The starting design is a 116-residue nanobody that sits against a helix, a loop and a strand of its target, the UPF0250 protein DZK25_07950 from Wenzhouxiangellaceae.

Target sequence: MAEEQHSPLEFPCRWPVKAMVTAGEDSLREVLGVIARHAELPEDRDVRIRPSRHGRYESITVVVEAQSRRHLEIIYTEMRALDVVKMTL

Starting nanobody: QVQLQESGGGLVQPGGSLRLSCAASGDISKLLLAGWYRQSPGKQRELVATIYYNGRTYHVYSVKGRFTISRENAKNAWYLQMNSLKPEDTGVYYCHAEDKQGRDSWGQGTQVTVSS

Modelled complex:
Amino acid sequence: MAEEQHSPLEFPCRWPVKAMVTAGEDSLREVLGVIARHAELPEDRDVRIRPSRHGRYESITVVVEAQSRRHLEIIYTEMRALDVVKMTL
Amino acid sequence: QVQLQESGGGLVQPGGSLRLSCAASGDISKLLLAGWYRQSPGKQRELVATIYYNGRTYHVYSVKGRFTISRENAKNAWYLQMNSLKPEDTGVYYCHAEDKQGRDSWGQGTQVTVSS
């Protein structure tokens, strides 16, 4: 897990939702689908895809405007439920 | 849900070009993505290309460099420019959209035939 900040989060805030996924177009589509159901989809500059060195996986980062801790918890819960998602950060 | 109608299919010689159009009944700026699928005889429908809400595109390997998806939000339409066509590109081409609620919309299909 990424290091937690020691100060309280102030909402709404910009939050980088990151997932390690199976490489492929299906993964981006499914990740963006989860985001779209719970948040405004960001501009392209706030969607980042980085392939792994071996090409089997990639990381997808989507910056969202998080409204609360529960909002993030819902997003991460649905993200982890996707077969294409191997881990979230 | 939007209603979708393809146009631009036809018969073309190998090496030729076609441009497919998909007209949508609603505001396409609110879609998560729009795209094209195709179905060759005896095969399952397969993805050809996708354009996302933010302009990011994806093309399957077999069409990269030959096909280009594009979108005109003002006309509620998207397109597939198909160059250097091969007999293996023959099939029925369907436009497709997915809204932000995960609902799919499909066109009726337009035939593309690549033969001498």

Numbering runs sequentially along each chain, with no antibody scheme. Binder CDR1 rests on the helix and loop, CDR2 stretches from target Glu25 across the loop to target Val47 and Ile49 in the strand, and CDR3 reaches target Ala36 and Leu41. Nothing here was measured: all structures and effects on binding are computed. Each candidate is built from, and compared with, the best design so far, and swaps always name binder residues.

The first candidate combines Tyr52Phe and Tyr53Trp in CDR2. Tyr52 hydrogen-bonds to target Glu25 and lies against target Leu28, Arg29 and Leu32, while Tyr53 contacts target Leu32, Leu41 and Pro42 and hydrogen-bonds to the Pro42 backbone. The pair is predicted to be strongly deleterious. No reliable pose emerges, and either swap could be responsible.

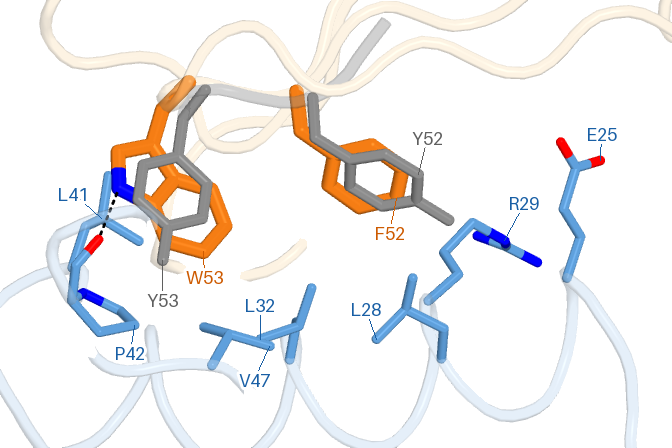
Tyr52Phe and Tyr53Trp near target Glu25, Leu32 and Pro42, with old side chains gray, new ones orange and target residues blue. The close-ups each come from a single predicted structure, whose polar contacts are dashed; a bond that most other predictions lack is treated as absent in the text.

Next, Tyr52Glu is paired with Asn54Lys, replacing the ring on the helix and a CDR2 hydrogen bond to target Asp44. This is computed to be highly unfavorable, and the binder cannot be placed with confidence. A carboxylate plausibly suits neither the target's leucines nor its Glu25.

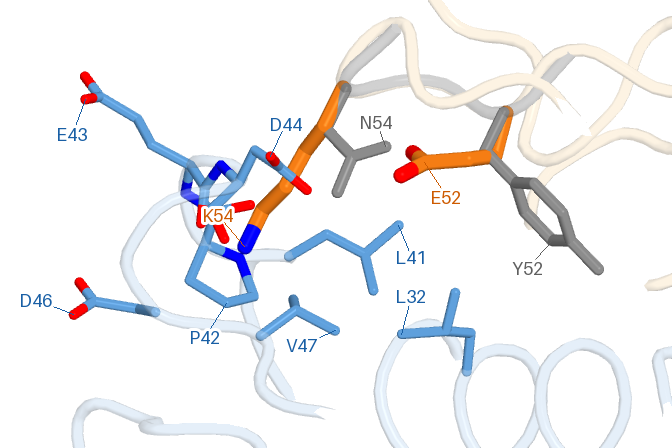
Tyr52Glu and Asn54Lys overlaid on the earlier pose, near target Leu32 and Asp44.

Leu33Glu and Lys100Trp alter a CDR1 contact with target Arg29 and a CDR3 contact with target Ala36 and Leu41. Together they are predicted to be severely deleterious. The pose becomes uncertain, so whatever attraction glutamate might have for that arginine is evidently not enough.

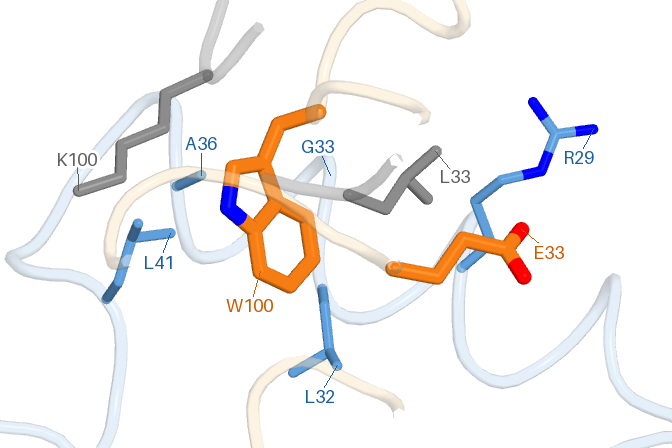
Leu33Glu and Lys100Trp near target Arg29, Ala36 and Leu41.

Gly102Arg adds a side chain at a CDR3 position with no steady target contact. The swap is computed to be favorable and is carried forward. Arg102 forms a salt bridge with target Glu30, probably helping by extending the interface to an unused charge on the helix.

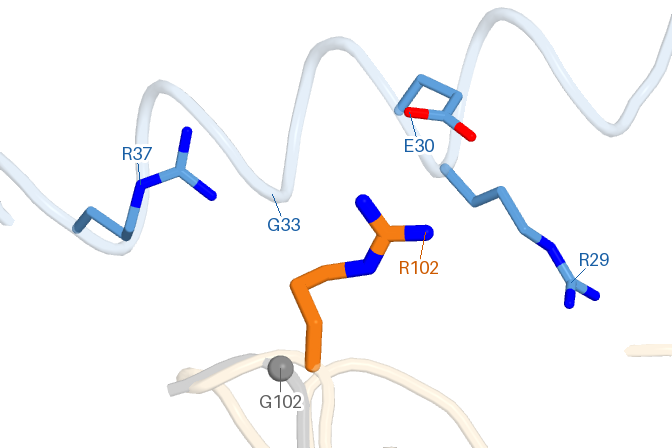
Gly102Arg near target Glu30 and Gly33.

Tyr53Trp, now alone, replaces the ring that meets target Leu32, Leu41 and Pro42. Its predicted effect is strongly deleterious, with no dependable pose. The larger indole may fit poorly between helix and loop, and it lacks tyrosine's hydroxyl. This swap could by itself account for the first candidate's result.

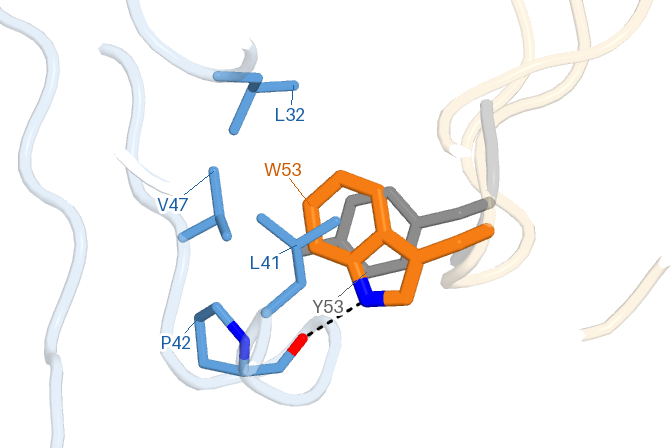
Tyr53Trp near target Leu32, Leu41 and Pro42.

Another candidate joins Asn54Lys with Arg56Glu in CDR2. Both original residues engage target Asp44, Arg56 through a salt bridge, and Arg56 also hydrogen-bonds to the target Val47 backbone. The combination is computed to be very unfavorable and leaves the placement unresolved. Glu56 would likely repel that aspartate.

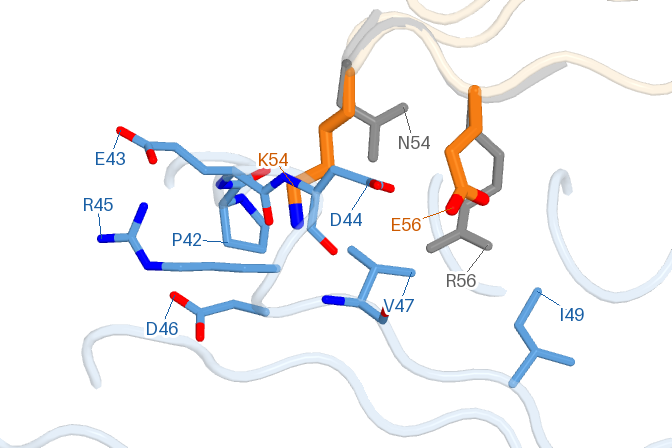
Asn54Lys and Arg56Glu overlaid on the earlier pose, near target Asp44 and Val47.

Arg56Tyr alone puts an aromatic ring in place of the same link to target Asp44 and Val47. It is predicted to be highly deleterious. No trustworthy complex results, suggesting that a neutral, rigid ring cannot stand in for arginine's charge and flexible reach.

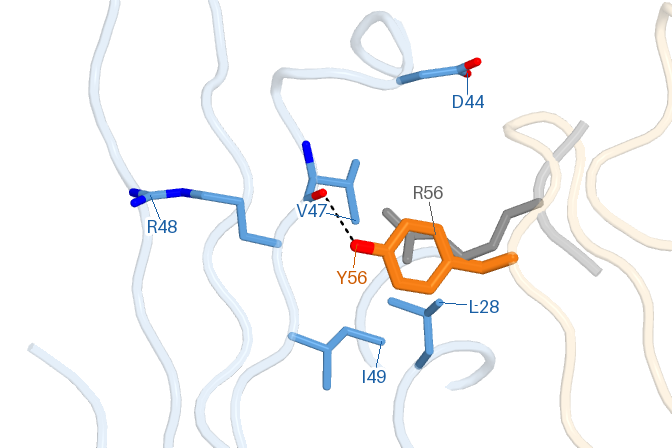
Arg56Tyr near target Asp44, Val47 and Ile49.

Tyr53Trp and Arg56Tyr then appear together, changing the backbone hydrogen-bond partners of target Pro42 and Val47. The computed outcome is strongly unfavorable, again without a settled pose. Neither swap compensates for the other.

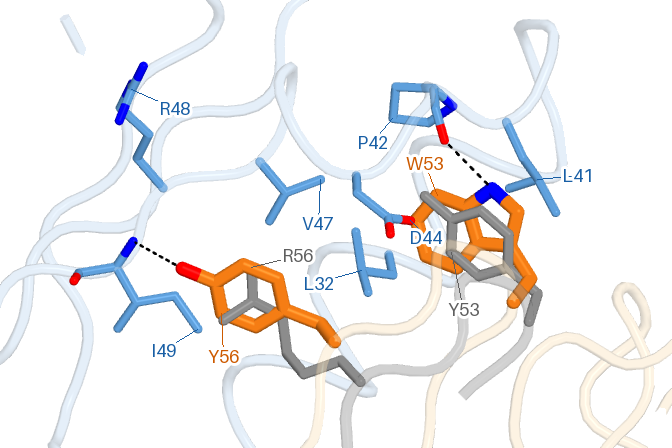
Tyr53Trp and Arg56Tyr near target Pro42, Asp44 and Val47.

Tyr52Phe returns with Asn54Phe, at residues that hydrogen-bond to target Glu25 and Asp44, respectively. This candidate is predicted to be strongly beneficial and becomes the best design so far. Phe52 keeps the helix contacts, and Phe54 spreads over target Leu28, Leu32, Asp44, Val47 and Ile49. Binder Thr50 takes over hydrogen bonding to target Glu25, while binder Arg56 loses its salt bridge and backbone bond. Burial of the hydrophobic patch between helix and strand probably outweighs those losses, although neither swap is tested alone.

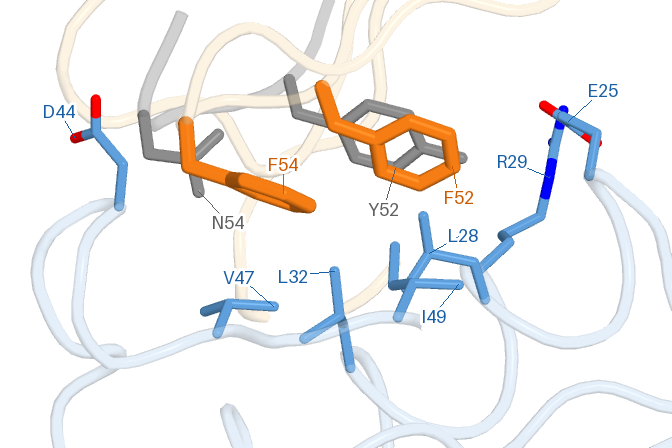
Tyr52Phe and Asn54Phe near target Glu25, Leu28, Leu32 and Val47.

Leu32Ile and Arg102Lys are conservative swaps at residues that now touch target Leu32 and Gly33, respectively. They are computed to be unfavorable. Binder Ile32 adds contact with target Leu41, but binder Lys100 loses that contact and binder Tyr53 leaves target Leu32. Lys102 also lies near the like charge of target Arg37, so disturbed packing or repulsion could be the cause.

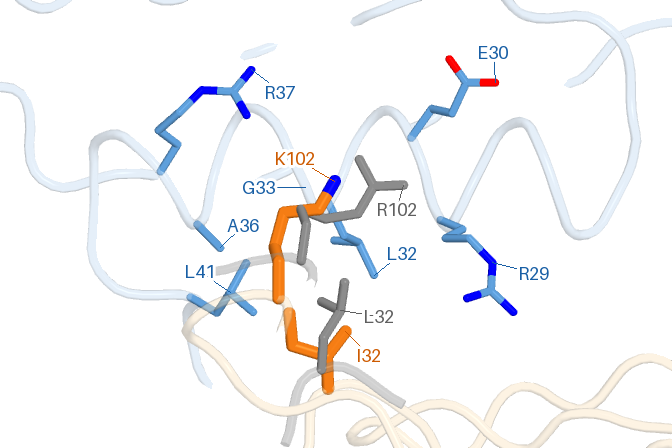
Leu32Ile and Arg102Lys near target Leu32, Gly33, Arg37 and Leu41.

Thr50Ile and Arg56Ile replace the CDR2 hydrogen bond to target Glu25 and a contact with target Ile49. The result is predicted to be severely deleterious, and no convincing pose is found. Isoleucine at position 50 may leave the target's carboxylate without a polar partner, though the other swap could matter too.

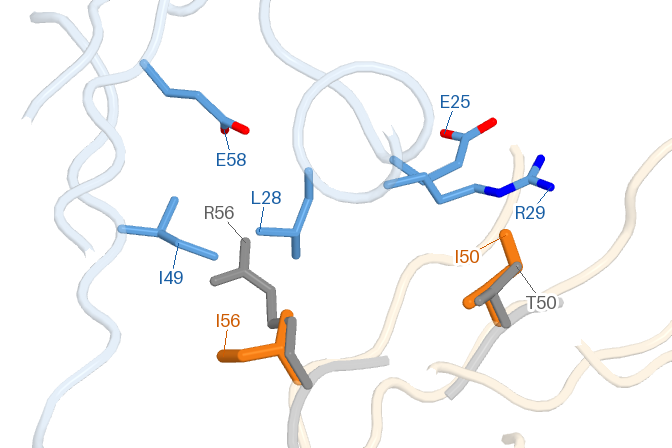
Thr50Ile and Arg56Ile near target Glu25 and Ile49.

Leu33Gln and Glu98Asp both concern target Arg29, which Leu33 leans on and Glu98 in CDR3 pairs with by charge. This pair is computed to be highly unfavorable. Both contacts survive and binder Arg56 regains its polar bonds, but binder Thr50 loses its hydrogen bond, and Tyr53 and Phe54 lose contact with target Leu32 and Leu28, respectively. The shorter acid or more polar glutamine may shift the binder on the helix.

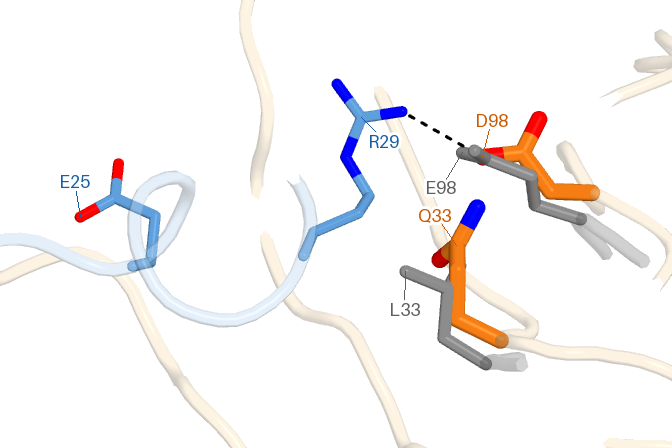
Leu33Gln and Glu98Asp near target Glu25 and Arg29.

Phe54Asn and Arg102Glu remove the ring covering the hydrophobic patch and reverse the charge beside target Gly33. The prediction is strongly deleterious, with the binder's position left in doubt. Asn54 is tolerated in earlier designs, so repulsion between binder Glu102 and target Glu30 may compound the lost packing.

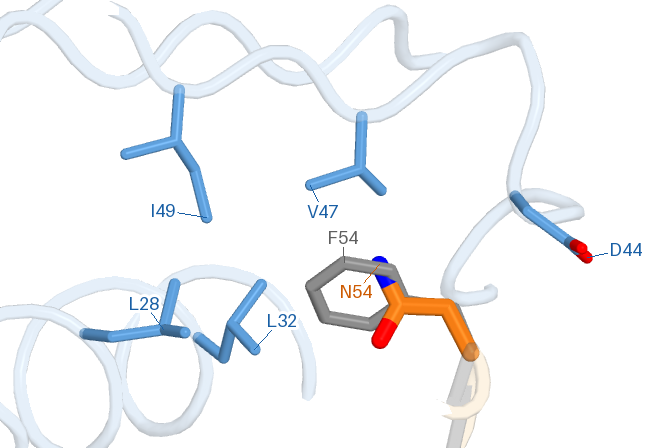
Phe54Asn overlaid on the earlier pose, near target Leu28, Leu32 and Val47.

Phe54Met and Tyr58Trp change the same ring and a CDR2 tyrosine resting on target Gly24, Glu25 and Leu28. The pair is predicted to be beneficial, and both swaps are kept. Met54 touches only target Asp44 and Val47, and Trp58 only target Glu25, but binder Arg56 recovers its salt bridge to target Asp44 and bonds to that residue's backbone. Flexible methionine may leave arginine more room while retaining some nonpolar contact, though the two swaps' contributions cannot be separated.

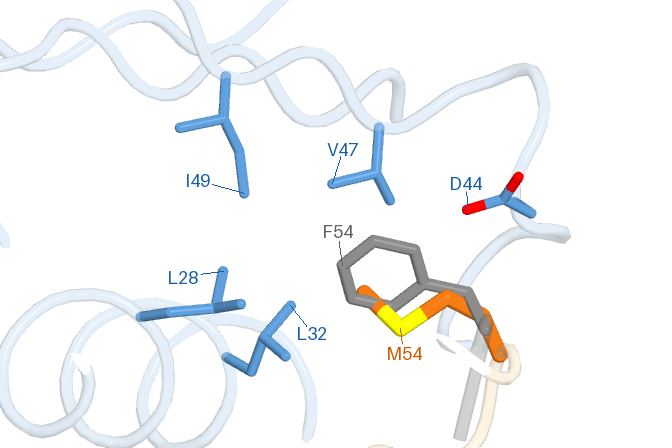
Phe54Met near target Asp44, Val47 and Ile49.

Arg56Lys and Arg102Ala replace the arginines that form salt bridges with target Asp44 and Glu30. This is computed to be very unfavorable. Lys56 keeps its salt bridge but not the backbone hydrogen bonds to target Asp44 and Val47, and Ala102 makes no lasting contact. The extra donors of guanidinium, the bridge to target Glu30, or both are probably missed.

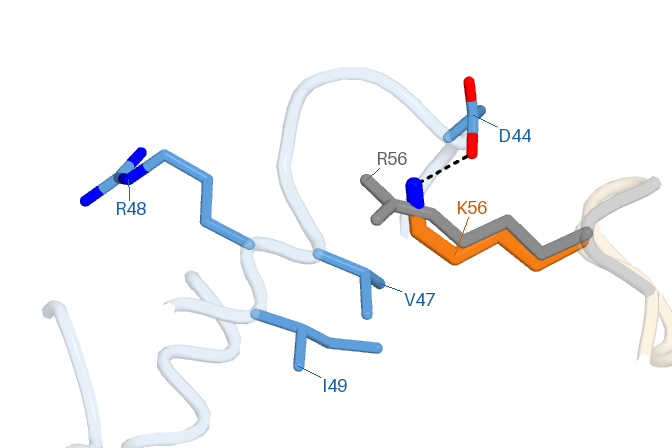
Arg56Lys near target Asp44, Val47 and Ile49.

Thr50Ile with Tyr53Leu replaces the residues that hydrogen-bond to target Glu25 and the target Pro42 backbone. The candidate is predicted to be strongly deleterious and has no credible pose. Neither aliphatic side chain can donate a hydrogen bond, which may explain the result.

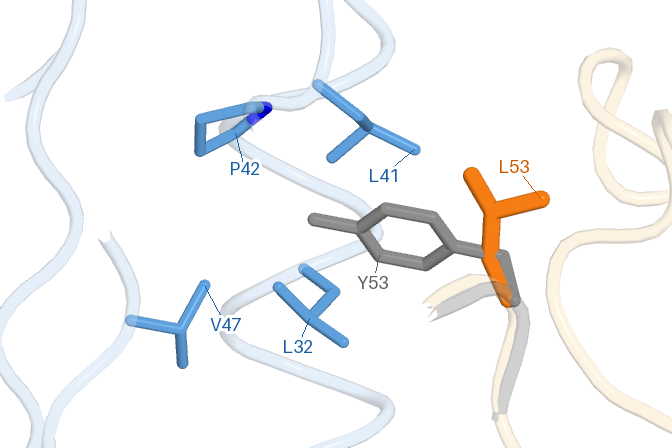
Tyr53Leu overlaid on the earlier pose, near target Leu32, Leu41 and Pro42.

The best design overall is the Phe54Met and Tyr58Trp candidate, which differs from the start by Tyr52Phe, Asn54Met, Tyr58Trp and Gly102Arg. These swaps together are computed to be strongly favorable, and the interface is modelled with confidence.

Final nanobody: QVQLQESGGGLVQPGGSLRLSCAASGDISKLLLAGWYRQSPGKQRELVATIFYMGRTWHVYSVKGRFTISRENAKNAWYLQMNSLKPEDTGVYYCHAEDKQRRDSWGQGTQVTVSS

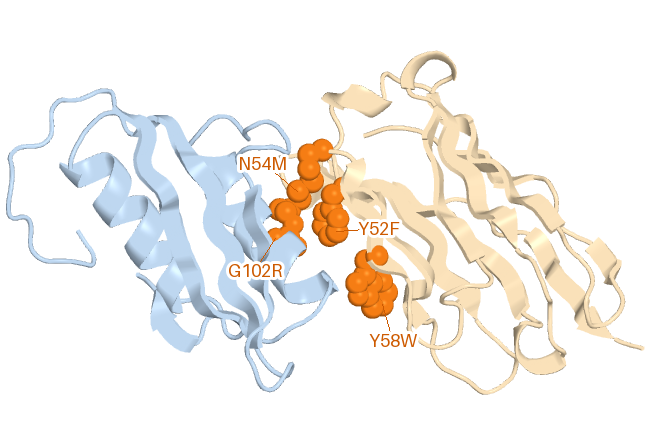
The whole final complex, with the target pale blue, the binder pale orange and side chains that differ from the start as orange spheres.

Against this target, the predictions favor a hydrophobic CDR2 core edged by polar partners. Binder position 52 suits an aromatic ring over target Leu28, Arg29 and Leu32, position 53 tyrosine beside target Leu41 and Pro42, and position 54 a nonpolar side chain near target Val47. Target Glu25 is served by a hydrogen bond from binder Thr50 and packing from Trp58. Arginines at binder positions 56 and 102 meet target Asp44 and Glu30, while binder Leu33 and Glu98 hold target Arg29.

The clearest things to avoid, each tested alone, are tryptophan at binder position 53 and tyrosine at 56. Evidence from paired swaps also argues against acids at binder positions 52, 56 and 102, lysine at 54, isoleucine at 50, and even conservative replacement of the two arginines or of the residues around target Arg29.